Designing a nanobody against vesicle-associated membrane protein 714

The target is vesicle-associated membrane protein 714 from rosid plants, and the sequence used here may be just one domain of it. The site of interest spans several strands and their neighbouring loops.

Target sequence: MAILYALVARGTVVLSEFSAVSGNTGAVARRILEKLPAEADSRLCFSQDRYIFHILRADGLAFLCMANDTFGSL

Starting nanobody sequence: QVQLQESGGGLVEAGGSLRLSCLGSGLISSLLRMGWFRQAPGKEREFVASILWEVGNTNYADSVKGRFTISRDNAKNTVYLQMSSLKPEDTAVYYCAGQDYDYNPVWGQGTQVTVSS

The two are predicted to dock like this:
Amino acid sequence: MAILYALVARGTVVLSEFSAVSGNTGAVARRILEKLPAEADSRLCFSQDRYIFHILRADGLAFLCMANDTFGSL
Amino acid sequence: QVQLQESGGGLVEAGGSLRLSCLGSGLISSLLRMGWFRQAPGKEREFVASILWEVGNTNYADSVKGRFTISRDNAKNTVYLQMSSLKPEDTAVYYCAGQDYDYNPVWGQGTQVTVSS
């Protein structure tokens, strides 16, 4: 699994981000971040548009990464 | 180790409906997602539908959108494929598949669906 985009945020403020691809992945990621409830530590995973997103909230931080969704090529 | 068993396949007339079930045994909570694939004679296996086990987010192949619905019942460790408006080209062996958080697959043994004209 290759990571195509990643960010670390506190609330909605992005502290660091990385992108291995061109396009609007950062905008998509920030939109997802804005929709997250501001709640306790959690782990989420969901798929959209041939990508799979992994999100971890811990210690007041949110970690998000995006990879290609390879389930369909099984 | 998770094991998957399909059921519900059979013969159905074109335009008809059929519901497939996939019962998981073992530590099914270790799966990231489950889904359905199908393989018609002489063709490669193709993706049909998937569902993320915890969140319930679904995806479908274009060829089945609007006709098939994937769902899950966490209490019964079961994933369903509701197939409607069936066509002869839907004839295939349907496989249930799961994928764990390390992206390793697990497969059921398959159930035959035959759609007659």

Every structure and outcome here is a computed prediction, presumably a reasonable guess, and none has been measured.

The target's strands contribute R43 through S47, I52, H54 and C65 through A67 to the site, and its loops contribute A2, I3, D69, F71, G72 and L74. All substitutions are in the 117-residue nanobody, whose binding loops are CDR1, CDR2 and CDR3, with numbering sequential along each chain. Each round modifies the incumbent, the best design so far. At first that is the starting nanobody, which cannot be placed on the target with confidence.

Round 1. What do E54Y in CDR2 and Y103F in CDR3 do?

Result: The variant comes out behind in the prediction. An acid becomes aromatic and a ring loses its hydroxyl, but neither design has a reliable pose, so contacts cannot explain the difference.

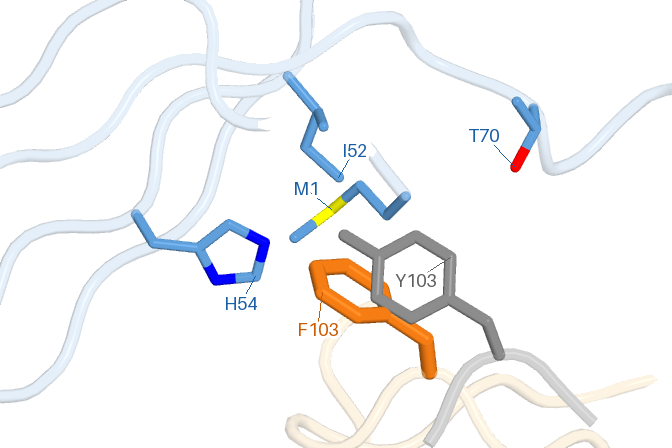
Y103F is shown near target M1, I52, H54 and T70, with the old side chain gray, the new one orange and target residues blue. These views use one predicted model apiece and draw its polar contacts as dashes; the text counts only contacts that most of the models share.

Round 2. How about L52F in CDR2 with P105I in CDR3?

Result: This pair comes out ahead and is carried forward. A pose emerges in which binder F52 rests against target C45, F46 and I52, while binder I105 meets target F71 and L74. A broad ring and a branched hydrocarbon plausibly suit these nonpolar patches, though their contributions cannot be separated.

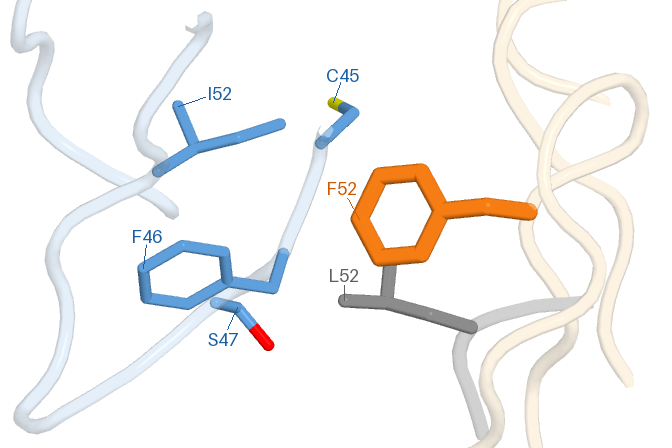
L52F is shown beside target C45, F46, S47 and I52.

Round 3. What follows from G35D in CDR1 together with F52W?

Result: The prediction puts it far behind, with no dependable pose. In the incumbent, G35 grazes target F71, so aspartate may bring a charge against a nonpolar ring. Tryptophan may also be too large for the place binder F52 occupies on the strands.

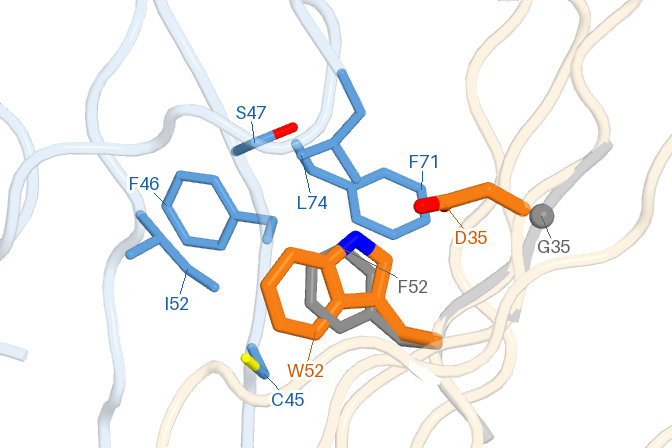
F52W and G35D are overlaid near target C45, F46, I52 and F71.

Round 4. Where do F52Y, Q99Y and Y103W leave the design?

Result: Far behind, and without a trustworthy placement. Beforehand, Q99 in CDR3 lies against target F71, and binder Y103 touches target M1 and I52 while hydrogen bonding to target H54. Every substitution enlarges a side chain already at the interface, so crowding is a reasonable suspicion.

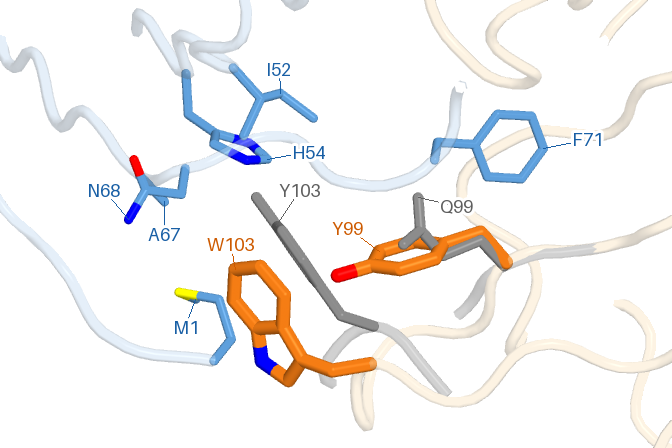
Y103W and Q99Y are overlaid near target M1, I52, H54 and F71.

Round 5. What happens with R33I and G35T in CDR1, plus Y101K in CDR3?

Result: The variant falls far behind, and its pose becomes uncertain. Binder R33 forms a salt bridge with target D69 and leans on target F71, and isoleucine cannot supply that charge pairing. This is a plausible cause, since binder G35 and Y101 make only glancing contacts, but it is not isolated.

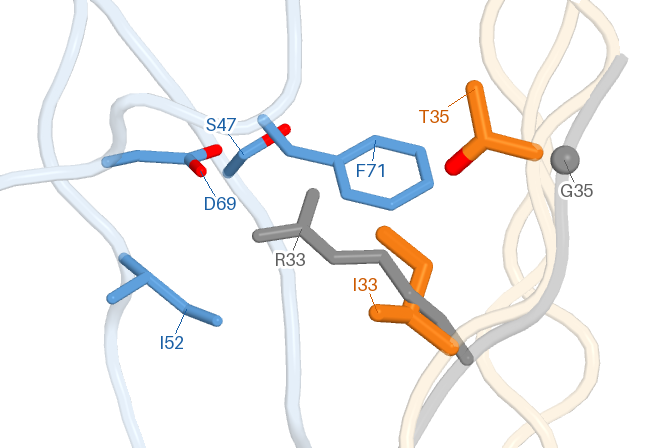
R33I and G35T are overlaid near target D69 and F71.

Round 6. Suppose F52L and I105P restore the original residues, alongside V55S in CDR2. What then?

Result: It comes out behind. Binder L52 still meets target C45 and F46 but misses target I52, and binder P105 keeps target L74 but loses F71. Binder S55 only brushes target C45. Elsewhere, binder L32 gains target C45, and binder N57 moves its hydrogen bond from the backbone of target C45 to that of S47. The reduced nonpolar coverage probably explains the setback.

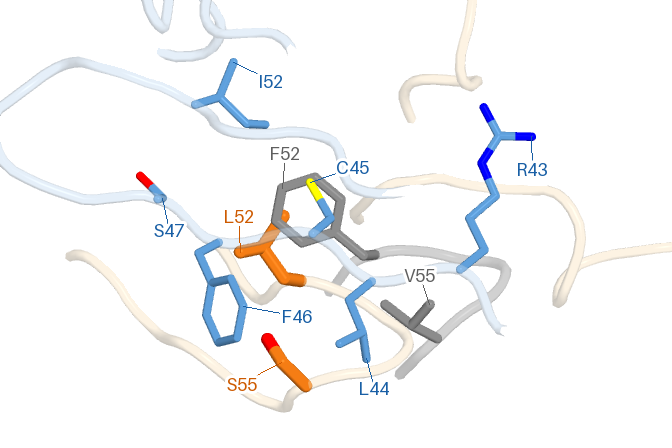
F52L and V55S are shown with target R43 through S47 and I52.

Round 7. How does CDR2 respond to F52Y with E54F?

Result: The design lands far behind in the prediction, with no reliable pose. Phenylalanine cannot keep the salt bridge between binder E54 and target R43, and tyrosine at binder position 52 may push a hydroxyl into nonpolar surroundings. Either could contribute.

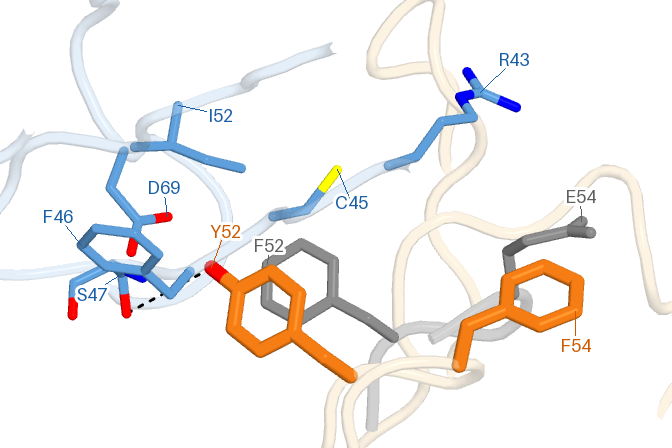
F52Y and E54F are shown near target R43, C45, F46 and I52.

Round 8. What would you expect of G35Q with D102G in CDR3?

Result: This pair comes out far behind and cannot be confidently placed. Binder G35 and D102 only skim target F71 and M1, respectively, so lost contacts explain little. Glutamine may not fit where glycine sits, or the new glycine may loosen CDR3.

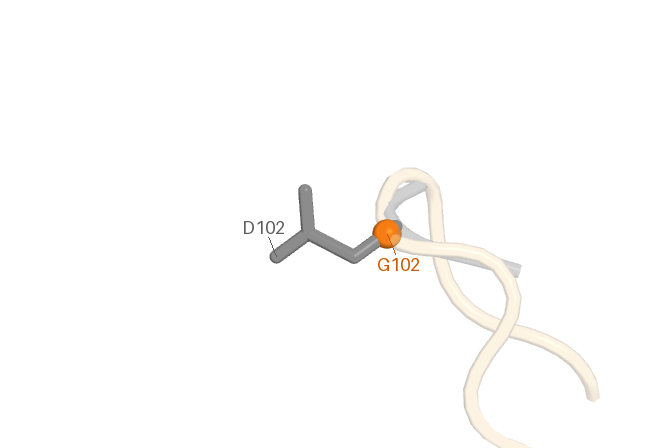
D102G is shown in an overlay, with no target residue close enough to draw.

Round 9. And R33G combined with F52M?

Result: The prediction leaves it far behind, its pose unresolved. Glycine removes the side chain that pairs with target D69 and lies on F71. Methionine remains nonpolar, but its flexible chain may cover target C45, F46 and I52 less well than a flat ring.

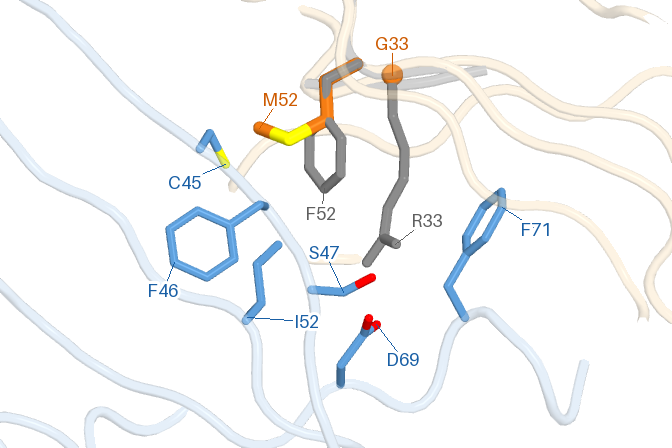
F52M and R33G are overlaid near target C45, F46, I52, D69 and F71.

Round 10. What do E54Y, Y101K and Y103F do together?

Result: They come out ahead, giving a new incumbent. Binder F103 gives up the tyrosine's hydrogen bond to target H54 and now nestles among target M1, I3, I52, H54, C65, M66 and A67. Shedding the hydroxyl plausibly lets the ring settle into this largely nonpolar pocket. Binder Y54 lies against target R43 in place of the salt bridge, and binder K101 grazes target H54. Binder L32 gains target C45 and binder F52 gains target S47, while binder N57 loses its hydrogen bond.

E54Y and Y103F also appear in round 1, so their value seems to depend on the residues around them.

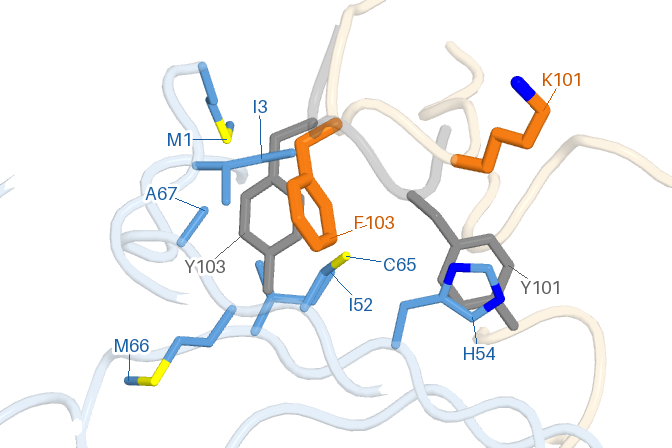
Y103F and Y101K are overlaid near target I3, I52, H54, C65, M66 and A67.

Round 11. How does the design fare with S50R and F52M in CDR2?

Result: It drops far behind and has no convincing pose. The small binder S50 sits against target F71, where arginine may find no room. Methionine again replaces the ring on the target's strands, so the blame cannot be assigned.

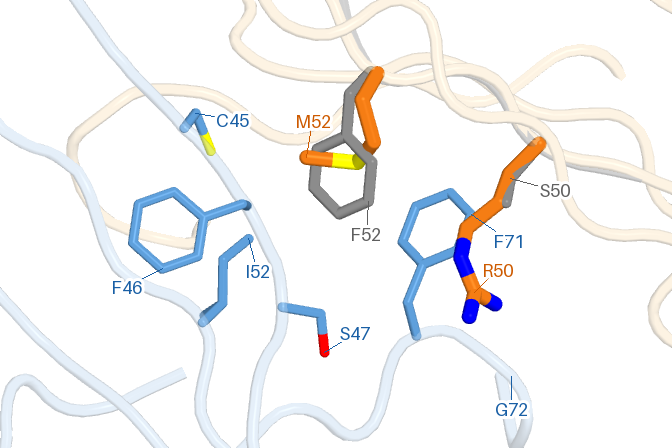
F52M and S50R are overlaid near target C45, F46, I52 and F71.

Round 12. What comes of L32T in CDR1 with F103N?

Result: Far behind is where this variant ends up, its placement uncertain. In the incumbent, L32 touches target C45 and H54, and binder F103 fills the pocket. Smaller, more polar side chains probably leave both surfaces poorly covered.

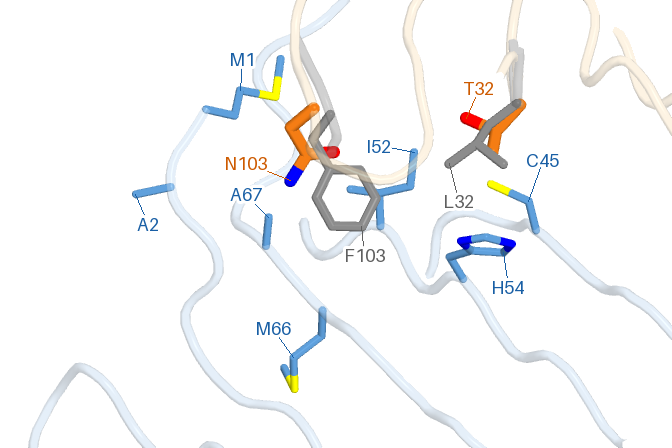
F103N and L32T are overlaid near target C45, I52, H54, M66 and A67.

Round 13. Which way do S50N, Y54F and N104F move the prediction?

Result: The variant comes out far behind. The substituted positions keep their respective contacts with target F71, R43 and, faintly, M1. The differences lie elsewhere: binder A97 gains target F71, but binder F47 loses it, binder F52 loses target I52, and binder I105 loses target L74. This suggests a shift across the interface that no single substitution can be tied to.

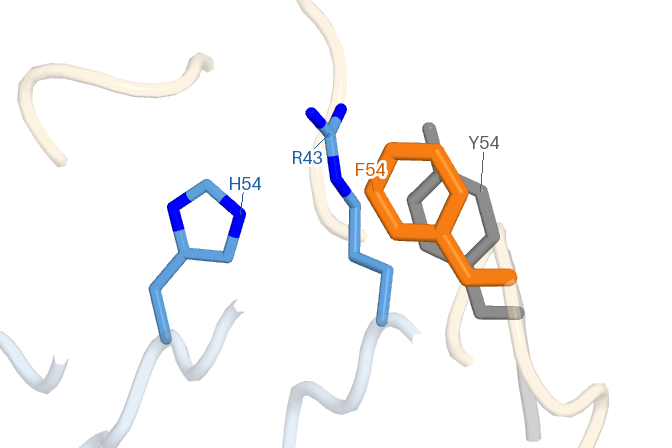
Y54F is shown beside target R43 and H54.

Round 14. What about R33A, V55W and Q99F, one in each binding loop?

Result: They put the design far behind, with no credible pose. Alanine forfeits the salt bridge to target D69. The new rings may also crowd the places where binder V55 skims target L44 and C45 and binder Q99 meets target M1 and F71.

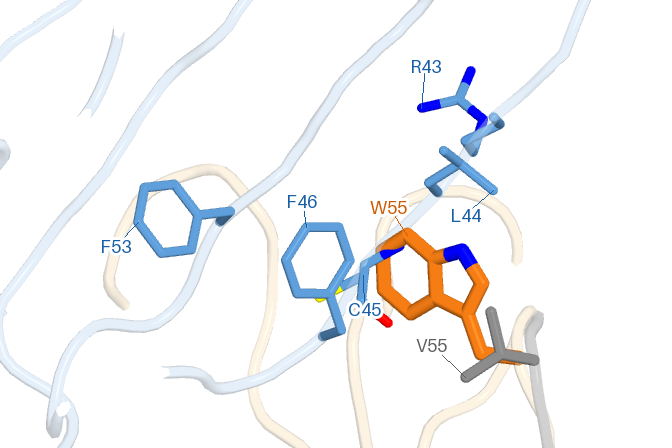
V55W is overlaid near target R43, L44, C45, F46 and F53.

Round 15. What is the effect of W53Q in CDR2 with N104D in CDR3?

Result: The pair comes out ahead in the prediction and joins the incumbent. Binder position 53 has no persistent target contact before or after, and position 104 loses its faint touch on target M1. Binder Y54, however, gains contact with target L44 and C45 and a hydrogen bond to target H54. The benefit seems indirect, perhaps through the way the loops settle.

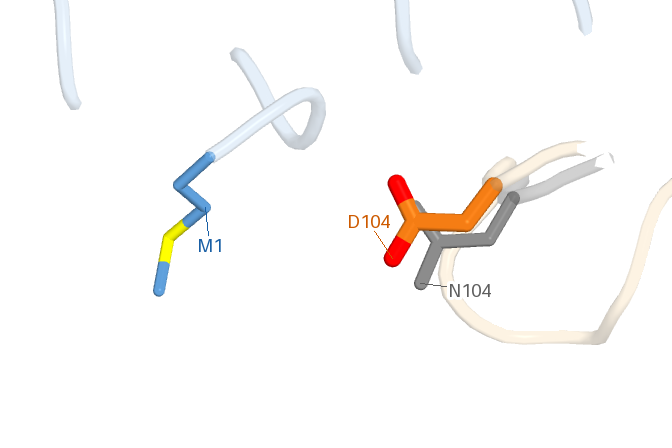
N104D is shown with target M1.

Round 16. How do L32N, R33K and Q99N compare with the incumbent?

Result: They trail far behind, and the pose is no longer dependable. Lysine keeps the positive charge but lacks arginine's flat, forked end, which may matter beside target D69 and F71. The asparagines could also be responsible, one adding polarity by target C45 and H54, the other shortening the reach toward target F71.

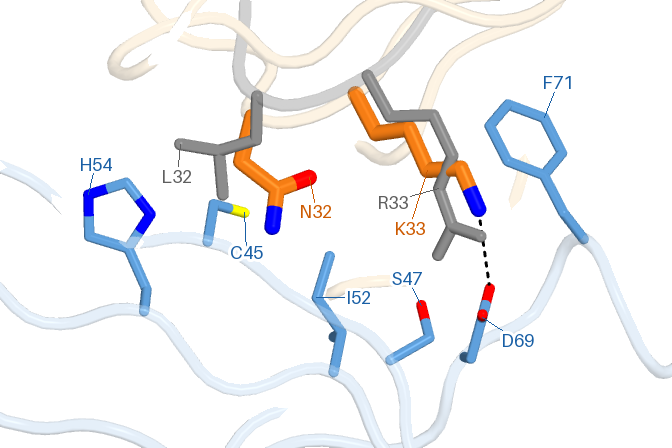
R33K and L32N are shown near target C45, H54, D69 and F71.

Round 17. What happens when CDR3 takes D102M and F103W?

Result: This design comes out far behind. Binder W103 touches target M1, I3, C65 and A67 but loses the phenylalanine's contacts with target I52, H54 and M66, and binder Y54 stops packing against target H54. The larger ring apparently fits the pocket less well. Binder position 102 loses only a light touch on target A2, though it may still play a part.

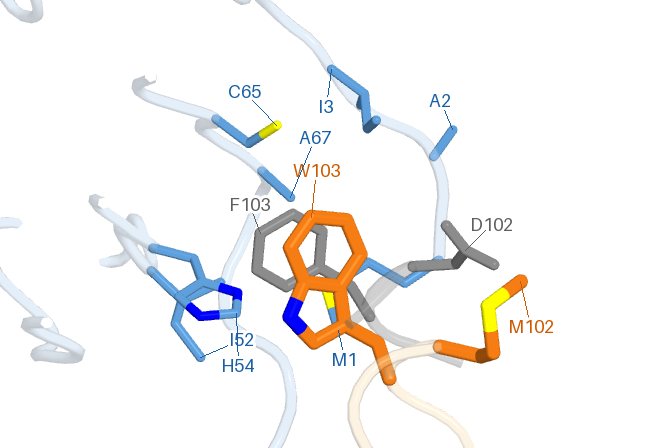
F103W and D102M are shown near target M1, I3, I52, H54, C65 and A67.

Round 18. Where does R33S with F52L land?

Result: Far behind in the prediction, with no secure placement. Serine cannot form the salt bridge to target D69, and leucine offers less surface to target C45, F46, S47 and I52. Both losses plausibly matter.

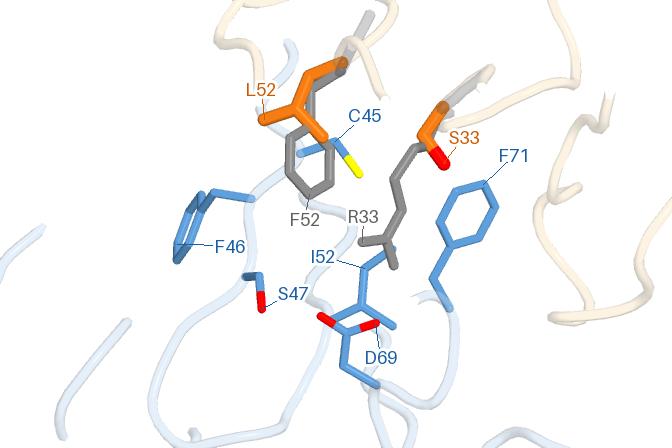
F52L and R33S are overlaid near target C45, F46, I52, D69 and F71.

Round 19. What do L32Y and F103R bring?

Result: The variant comes out far behind. Binder Y32 adds target I52 to its contacts with target C45 and H54, but binder R103 makes no lasting contact, probably because a charge is costly to bury in the pocket. Binder F52 also loses target S47, and binder Y54 loses target L44 and its hydrogen bond to target H54.

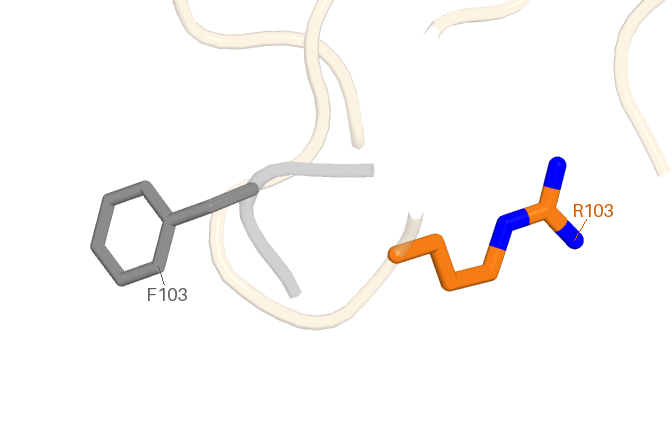
F103R is shown in an overlay, with no target residue near enough to draw.

The best design overall is the incumbent from round 15, carrying L52F, W53Q, E54Y, Y101K, Y103F, N104D and P105I. It comes out far ahead of the start in the prediction, and its interface is modelled with moderate confidence.

Final nanobody sequence: QVQLQESGGGLVEAGGSLRLSCLGSGLISSLLRMGWFRQAPGKEREFVASIFQYVGNTNYADSVKGRFTISRDNAKNTVYLQMSSLKPEDTAVYYCAGQDKDFDIVWGQGTQVTVSS

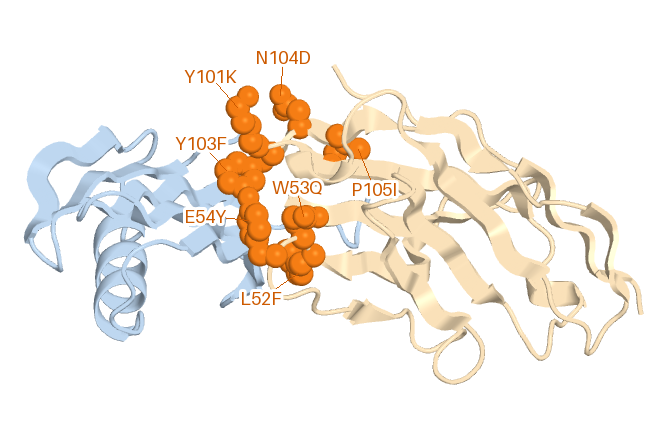
The whole final complex is shown with the target pale blue, the binder pale orange and the side chains that differ from the start as orange spheres.

So what does this target want from a binder? Because substitutions always come in groups, each preference is an inference. On the strands, the predictions favor phenylalanine at binder position 52, over target C45, F46, S47 and I52, and at binder position 103, in the pocket formed by target I3, I52, H54 and C65 through A67. Around target H54 they favor the binder's nonpolar L32 and a Y54 that can both pack and hydrogen bond, with K101 alongside.

On the target's loops, the predictions favor binder R33 pairing with target D69, and nonpolar cover for target F71, G72 and L74 from binder I105 and the framework's F37, F47 and W107. Small binder residues at 35 and 50, with glutamine at 99, complete the surroundings of target F71. Polar residues suit binder positions 53 and 104, which make no steady contact.

The predictions disfavor combinations that replace binder R33 or F52, enlarge G35 or S50, or put a bulkier, strongly polar or charged side chain at 103. Close fit appears to count for more than added bulk.